Scientist: The target is a DUF1697 domain-containing protein from Kordiimonadales, with this sequence: MTVWIALFRGINVGGNNIVPMKELRTLLEGIGFSGVQTYIQSGNAVFSSSETSAEKIRTLILKSVEEKFGFTTKIMMLQRDELEAAVSANPFPEGEADPKMLHLFFLGARPENTDLAVFDQWKKDSESIALIGDVFYLHAREGIGRSKTAERAERLLAVSATARNWRSSCKILELAQSV

The starting minibinder is: MIKFSAAEEDLLEEFQEMLETADEDDDENDKESYKKRYQEFIALYDKVKDDPLADEATLKFFQAIQQKFQKLLR

Predicted structure:
């Protein structure tokens, strides 16, 4: 049994792509996943399965969501150990006291361009960035709402990314550890 | 219906998360952070109010978020 984390992107936002969390839990249970829990409306699901292929799980969920709700969403798949490692590797421990201003961008692939100097044109002096493994860390002391760094991360790294702040990342890990 | 950019969706998700967890934040410094976030929210909401593609579901979403902010900032 593997403990999986599915991070949804773009659901329950702006009145679009509505997925009630109870219905999402029921959908995931109907696929055959065990210990299903969700956290907040942005769609953070944890569950266990004997399936070891992240891509097979992602495909099953995407098809089920489209069949039931009529739209396509984006899902980043992680194993519990991957999230544990990302939390443990945090290069900005001072940001843990400001957990809504520290963001982890979980990358869909290893970036070819690891030279973070490409961010120099956009990054504010108040922002700190690091790339460790497949996670891009941003401590934006003024928040990400007006962060050109956050806005451009996918394009500059040339990989897909799904972001969660430190508070959410830790809460999701707690849920995954309780499965 | 309106299509939000990925950055706009991320920002809206941040507002929702902050409001969903606001009862865990007792610090006076958090109130100033909420005020700053509310200004960011209002800037986006003002654009939405003027957009002819804004449907009833979108407007209700923004109205609900605004009400939660106003209650928090009272």
């Amino acid at each position: 049994m593997t403990v999986w984390i599915a991070l949804f992107r773009g659901i329950n936002v702006g009145g679009n792509n509505i997925v009630p969390m109870k219905e999402l839990r029921t959908l995931l249970e109907g696929i055959g996943f065990s210990g299903v829990q969700t956290y907040i409306q942005s769609g953070n699901a944890v569950f266990s399965s004997s399936e070891t292929s992240a891509e097979k799980i992602r495909t099953l969920i995407l098809k089920s969501v489209e069949e039931k709700f009529g739209f396509t969403t984006k899902i980043m798949m992680l194993q519990r150990d991957e999230l544990e490692a990302a939390v443990s590797a945090n290069p900005f421990p001072e940001g843990e006291a400001d957990p809504k201003m520290l963001h982890l961008f979980f990358l869909g692939a290893r970036p070819e361009n690891t030279d973070l100097a490409v961010f120099d044109q956009w990054k504010k002096d108040s922002e700190s960035i690091a790339l460790i493994g497949d996670v891009f860390y941003l401590h934006a002391r003024e928040g990400i709402g007006r962060s050109k760094t956050a806005e451009r991360a996918e394009r500059l790294l040339a990989v897909s990314a799904t972001a969660r702040n430190w508070r959410s990342s830790c809460k999701i890990l707690e849920l995954a550890q309780s499965v | 219906m309106i299509k939000f950019s990925a950055a706009e969706e991320d920002l809206l998700e941040e507002f929702q998360e902050m409001l969903e967890t606001a009862d865990e934040d007792d610090d006076e410094n958090d109130k100033e952070s909420y005020k700053k976030r509310y200004q960011e929210f209002i800037a986006l909401y003002d654009k939405v109010k003027d957009d002819p593609l804004a449907d009833e579901a979108t407007l209700k979403f923004f109205q609900a978020i605004q009400q939660k902010f106003q209650k928090l900032l009272r």

Colleague: All the structures and binding outcomes here come from prediction, and none is measured.

Scientist: What does M18K, in the binder's first helix, do?

Colleague: It is expected to hurt, so the starting design remains the running best. M18 only grazes target K100, and lysine puts another positive charge beside it. Repulsion may be why the binder shifts, losing among other contacts the salt bridge from its D10 to target R9.

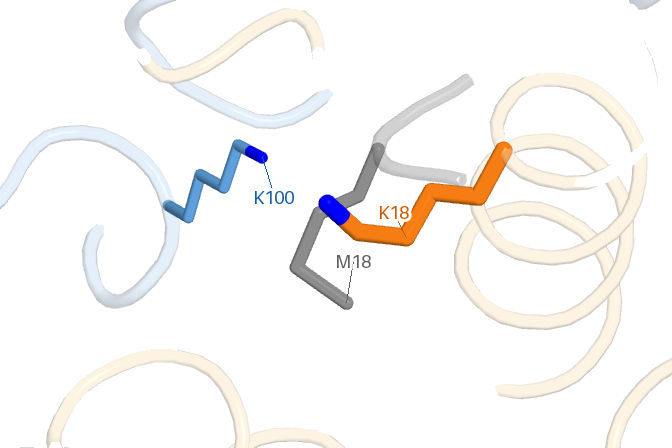
M18K near target K100, with the old binder laid onto the new pose; in close-ups the old side chain is gray, the new one orange and target residues blue. In every panel, a dashed line is a polar contact in that particular model; the description keeps to bonds found in a majority of the models.

Scientist: How about E9Q with E13L, in the same helix?

Colleague: The pair is computed to be unfavorable and is dropped. Binder position 9 loses its packing against target V13. Leucine at 13 still touches target S42, but gives up V13 and cannot make glutamate's hydrogen bond to the target's G10 backbone. That bond may matter, though this step cannot separate the mutations.

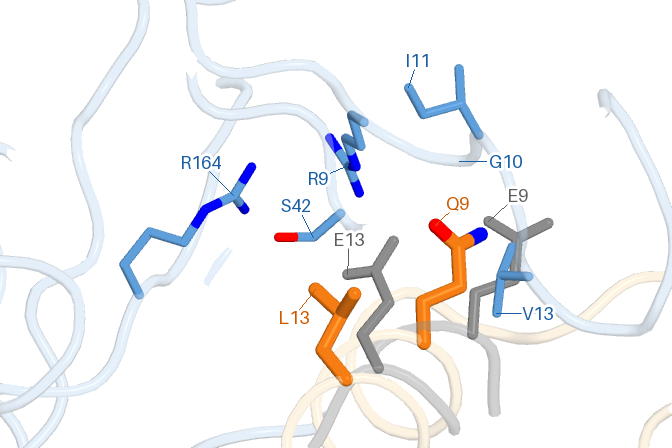
E13L and E9Q with target R9, G10, V13 and S42.

Scientist: And F61Y, in the third helix?

Colleague: That is expected to help, and it becomes the running best. Both rings lie against target V13, G14 and G15, where the glycines leave room for a flat side chain. Tyrosine's hydroxyl shows no new hydrogen bond, so the contacts leave the gain unexplained.

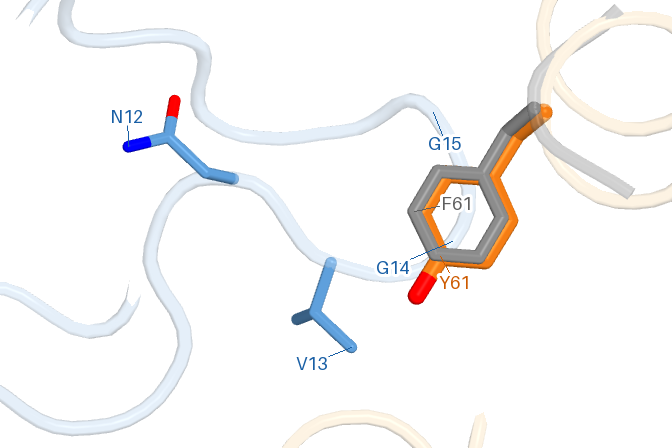
F61Y with target N12, V13, G14 and G15.

Scientist: What happens with M1R, E14D and Q39E together?

Colleague: They are predicted to stabilize the complex, and all three carry forward. At the binder's N-terminus, arginine hydrogen-bonds to target N16, which methionine only brushed. The shorter acid at binder position 14 keeps its hydrogen bond to target H103 and its contact with I144. Position 39, in the second helix, has no lasting target contact either way. The bond to N16 could contribute, but no single mutation can take the credit.

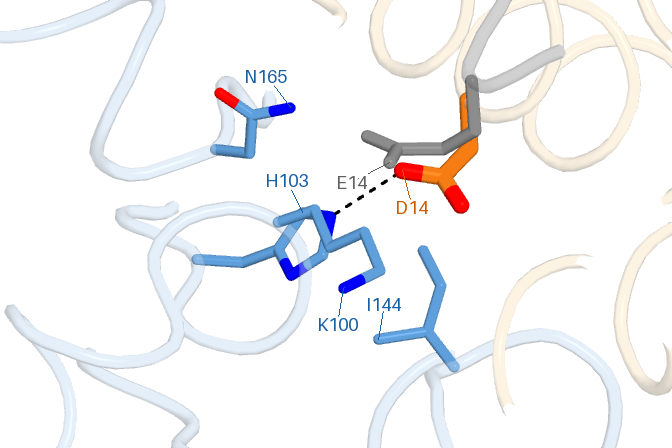
E14D with target K100, H103, I144 and N165.

Scientist: What about A7F, early in the first helix?

Colleague: This version is expected to be a stronger binder and takes over as the running best. Alanine scarcely reaches target E151, whereas phenylalanine rests against both A150 and E151. The ring probably covers surface that a methyl group leaves open. Binder E40 also gains a hydrogen bond to the target's G145 backbone.

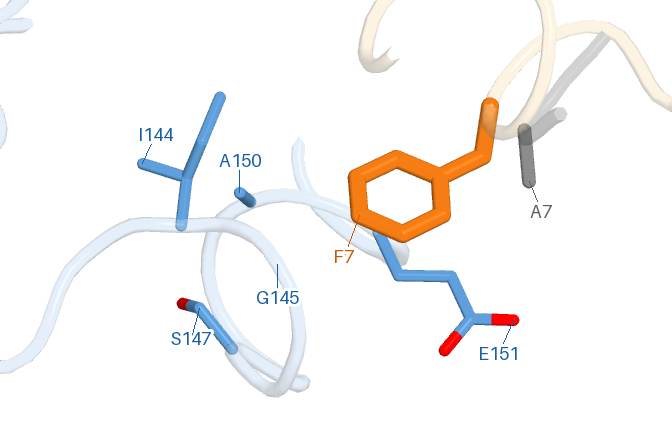
A7F with target I144, G145, A150 and E151.

Scientist: How does L12K, in that same helix, fare?

Colleague: It is predicted to destabilize the complex severely, and is discarded. Binder L12 sits against target V13, a hydrophobic pairing that a charged lysine would probably serve poorly. The variant cannot be placed reliably on the target, so its own contacts are unknown.

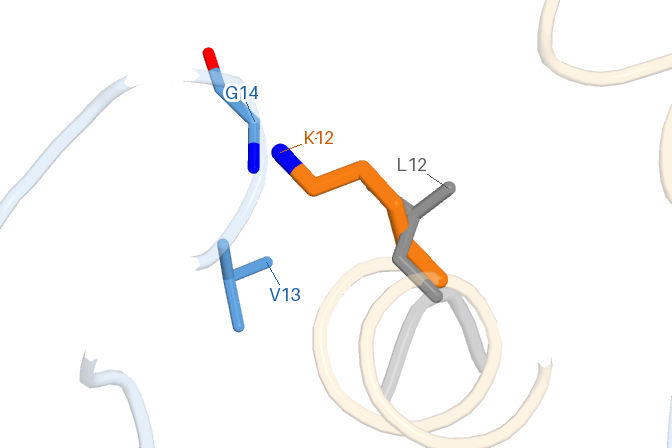
L12K near target V13 and G14, with the variant laid onto the earlier design's pose.

Scientist: And E9Q by itself?

Colleague: It is computed to be about neutral, so the running best keeps E9. Glutamine only skims target G10 and V13, where glutamate packed against V13. Neither that packing nor the charge seems essential. This points to E13L as the likelier problem in the earlier pair, although the rest of the binder has changed since.

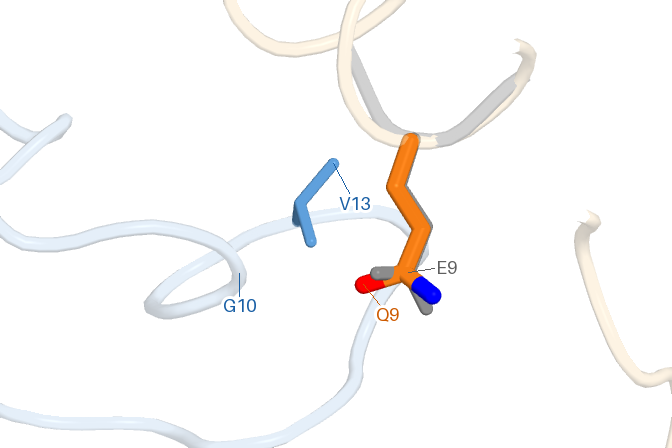
E9Q with target G10 and V13.

Scientist: What does T58A do in the third helix?

Colleague: It is expected to make little difference, and T58 stays. Alanine loses threonine's hydrogen bond to the target's G14 backbone, while binder F4 picks up contact with G14. Either the bond is worth little or the new contact offsets it.

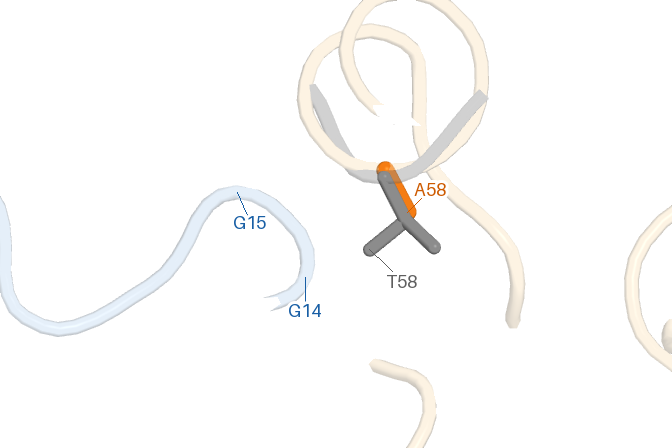
T58A with target G14 and G15.

Scientist: How about A6L with T21N, toward opposite ends of the first helix?

Colleague: Together they are computed to be favorable, and both join the running best. Leucine lightly touches target R9, K74 and E154, where alanine had no steady contact. Asparagine turns threonine's packing against target Y39 into a hydrogen bond and keeps the contacts with R167. Binder E17 also trades its bond to the target's N165 backbone for bonds to S42 and N44. Better polar pairing is a plausible reason, but neither mutation is isolated.

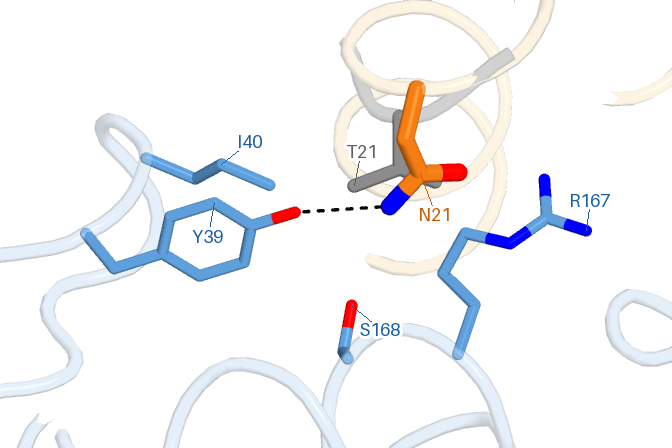
T21N with target Y39, I40, R167 and S168.

Scientist: What about E9D?

Colleague: That is expected to hurt, so E9 stays again. Aspartate still touches target V13 and adds G10, so the contacts offer no clear explanation. Since glutamine is tolerated, length may count for more than charge here. Aspartate is also generally a poorer helix former than either.

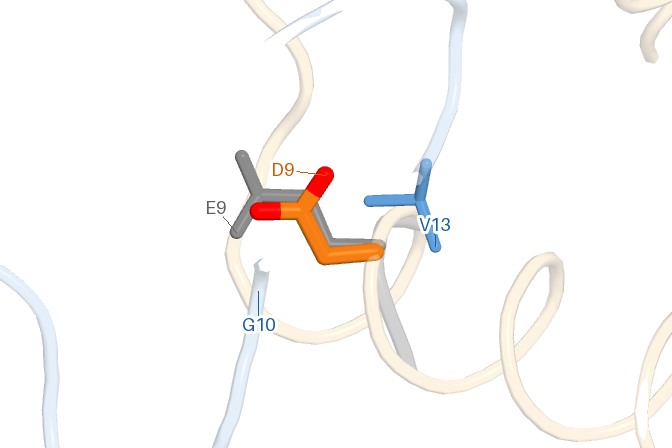
E9D with target G10 and V13.

Scientist: What happens when L12K comes with S33I and R37K, both in the second helix?

Colleague: The result is expected to be a much weaker binder, and none of them is kept. Again, no reliable placement emerges. In the running best, L12 meets target V13, S33 hydrogen-bonds to target D98 and K100, and R37 lies against target M101. Isoleucine cannot make serine's bonds, but L12K alone already has a similarly large effect, so this says little about the other two.

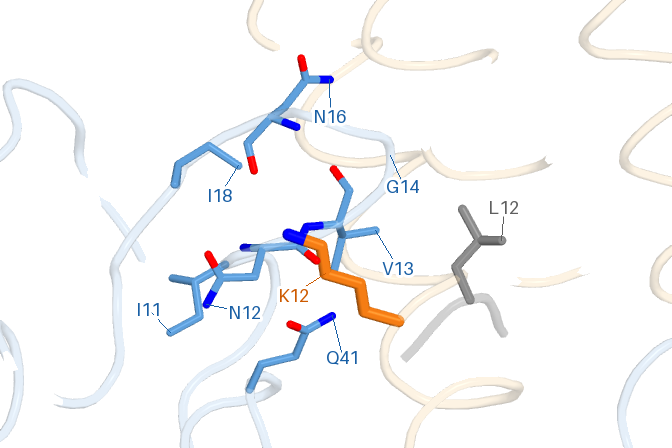
L12K near target N12, V13 and G14, with the variant laid onto the earlier design's pose.

Scientist: And S5T, in the loop before the first helix?

Colleague: It is computed to be unfavorable and is set aside. Neither residue makes steady contact with the target. Elsewhere, binder R1 loses its hydrogen bond to target N16 and binder D14 slips off target I144. The branched threonine might alter how the helix begins, but that is speculation.

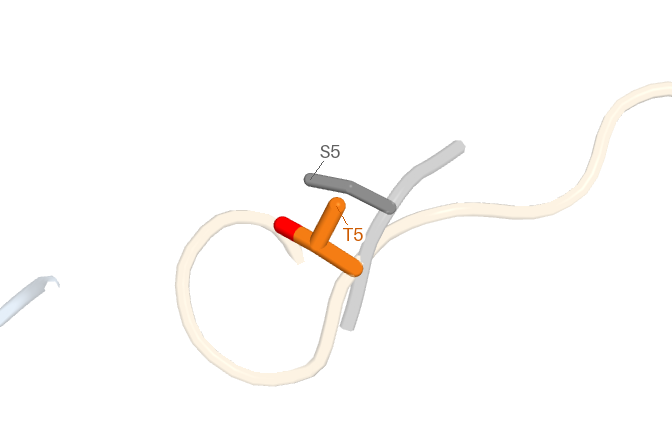
S5T, with no target residue close enough to be drawn.

Scientist: How does L11Q, in the first helix, fare?

Colleague: It is predicted to destabilize the complex greatly, so L11 stays. Leucine nestles against target I144 and G145. Glutamine gains a hydrogen bond to the G145 backbone but loses I144, as does binder D14. The new bond apparently cannot make up for the lost hydrophobic contact.

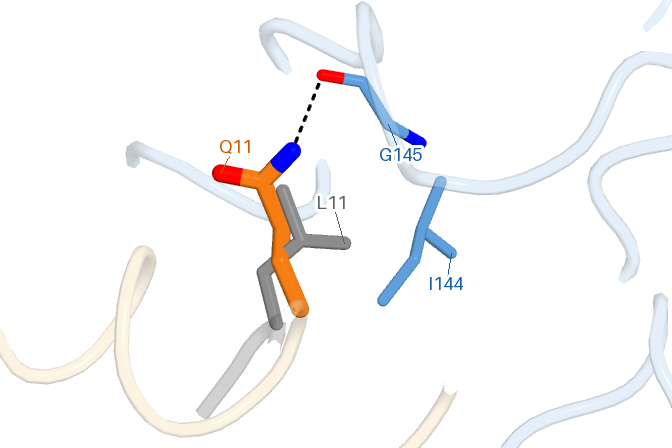
L11Q with target I144 and G145.

Scientist: What does E40D do in the second helix?

Colleague: It is expected to hurt and is not kept. Glutamate hydrogen-bonds to the target's G145 backbone. Aspartate still touches G145 but swaps that bond for a salt bridge with target R146, and binder E13 loses its bond to the target's G10 backbone. The longer reach seems more useful than the new charge pair.

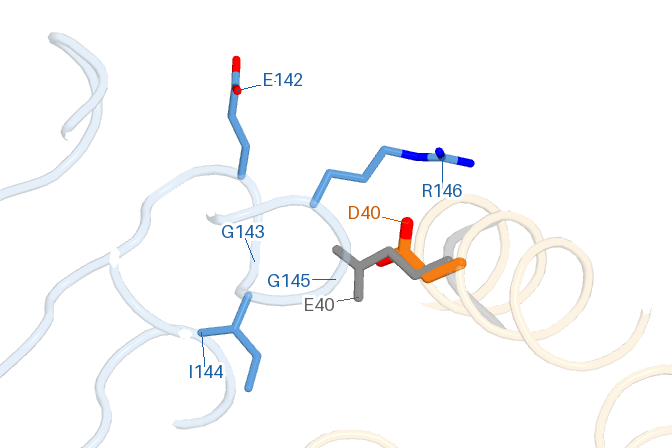
E40D with target I144, G145 and R146.

Scientist: How about S33P, near the start of that helix?

Colleague: The variant is expected to be a weaker binder, leaving the running best unchanged. Serine hydrogen-bonds to target D98 and K100, while proline has no hydroxyl and only brushes K100. Losing those bonds probably matters, and proline may also constrain the helix.

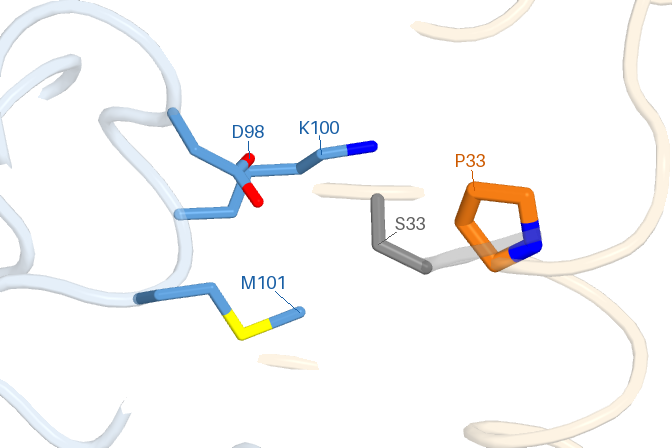
S33P with target D98, K100 and M101.

Scientist: And E9I with E40F?

Colleague: That pair is computed to be strongly unfavorable and is dropped. Isoleucine touches target G10 and V13. Phenylalanine lies against target G145 and R146 but, like aspartate before it, lacks the hydrogen bond to the G145 backbone. That loss may contribute, as may a branched side chain in the first helix, though their shares are unknown.

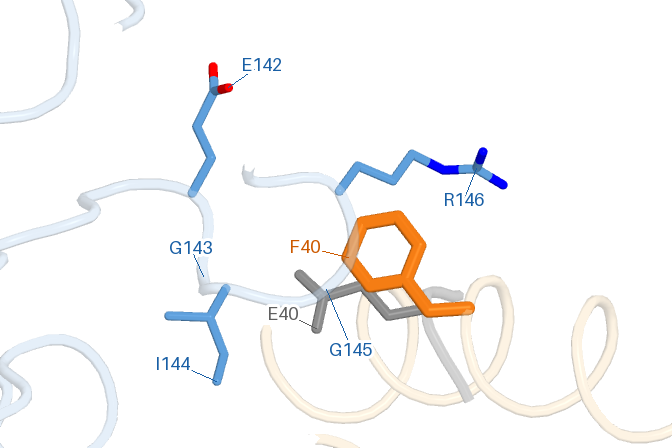
E40F with target I144, G145 and R146.

Scientist: What about D10A, in the first helix?

Colleague: It is predicted to destabilize the complex, so D10 stays. Its salt bridge with target R9 disappears, and alanine merely grazes target I144 and A163. The binder shifts, with L11 leaving target G145 and L12 leaving target V13. The charge pair may therefore help hold the helix in position.

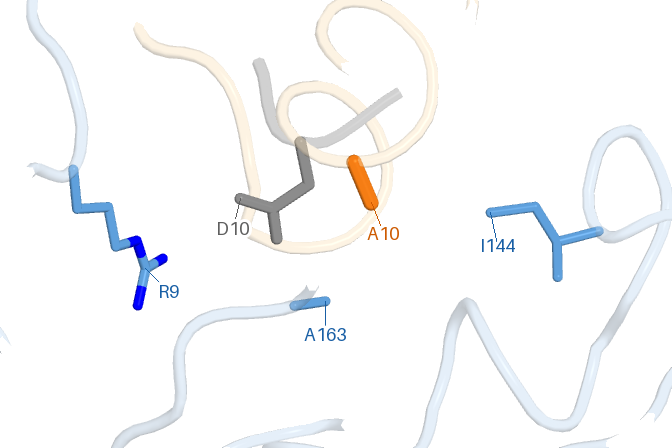
D10A with target R9, I144 and A163.

Scientist: How does Y61W fare in the third helix?

Colleague: It is computed to be roughly neutral, and tyrosine stays. Tryptophan covers the same target V13, G14 and G15 and adds a hydrogen bond to the N12 backbone. However, binder E9 and L12 lose contact with target V13, which may cancel any benefit.

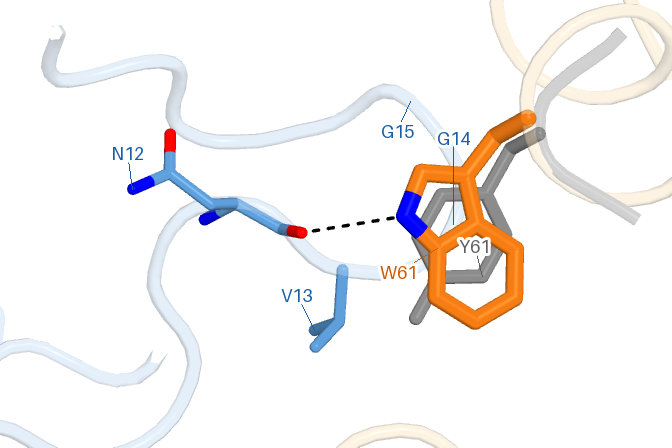
Y61W with target N12, V13, G14 and G15.

Scientist: Which design is best overall?

Colleague: The one carrying M1R, A6L, A7F, E14D, T21N, Q39E and F61Y. It is expected to be a much stronger binder than the start, and its interface is predicted with confidence. Its sequence is: RIKFSLFEEDLLEDFQEMLENADEDDDENDKESYKKRYEEFIALYDKVKDDPLADEATLKYFQAIQQKFQKLLR

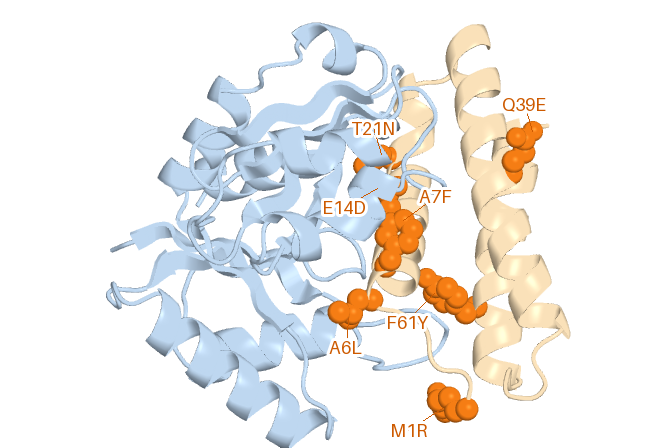
The whole final complex, with the target pale blue, the binder pale orange and side chains that differ from the start as orange spheres.

Scientist: So what does this target want from a binder?

Colleague: The predictions favor a first helix with hydrophobic side chains at binder positions 7, 11 and 12: phenylalanine against target A150 and E151, and leucines against target I144 and V13. From the third helix, they favor tyrosine at 61 over the target's V13 to G15 loop, with tryptophan about equal.

Around these, they favor well-placed polar groups. Binder D10 pairs with target R9, S33 with target D98 and K100, and E40 with the target's G145 backbone. The best design also bonds its E13 to the target's G10 backbone, D14 to H103, E17 to S42 and N44, and E24 and D25 to R167, though these are not tested singly. Binder R1 and N21 arrive only in favorable combinations.

The predictions argue against glutamine at binder position 11, lysine at 12, or a positive charge at 18 beside target K100. They also disfavor removing the acid at 10, shortening the glutamates at 9 or 40, proline at 33 and threonine at 5. An added hydrogen bond or salt bridge is not expected to help reliably when it displaces a contact that already fits.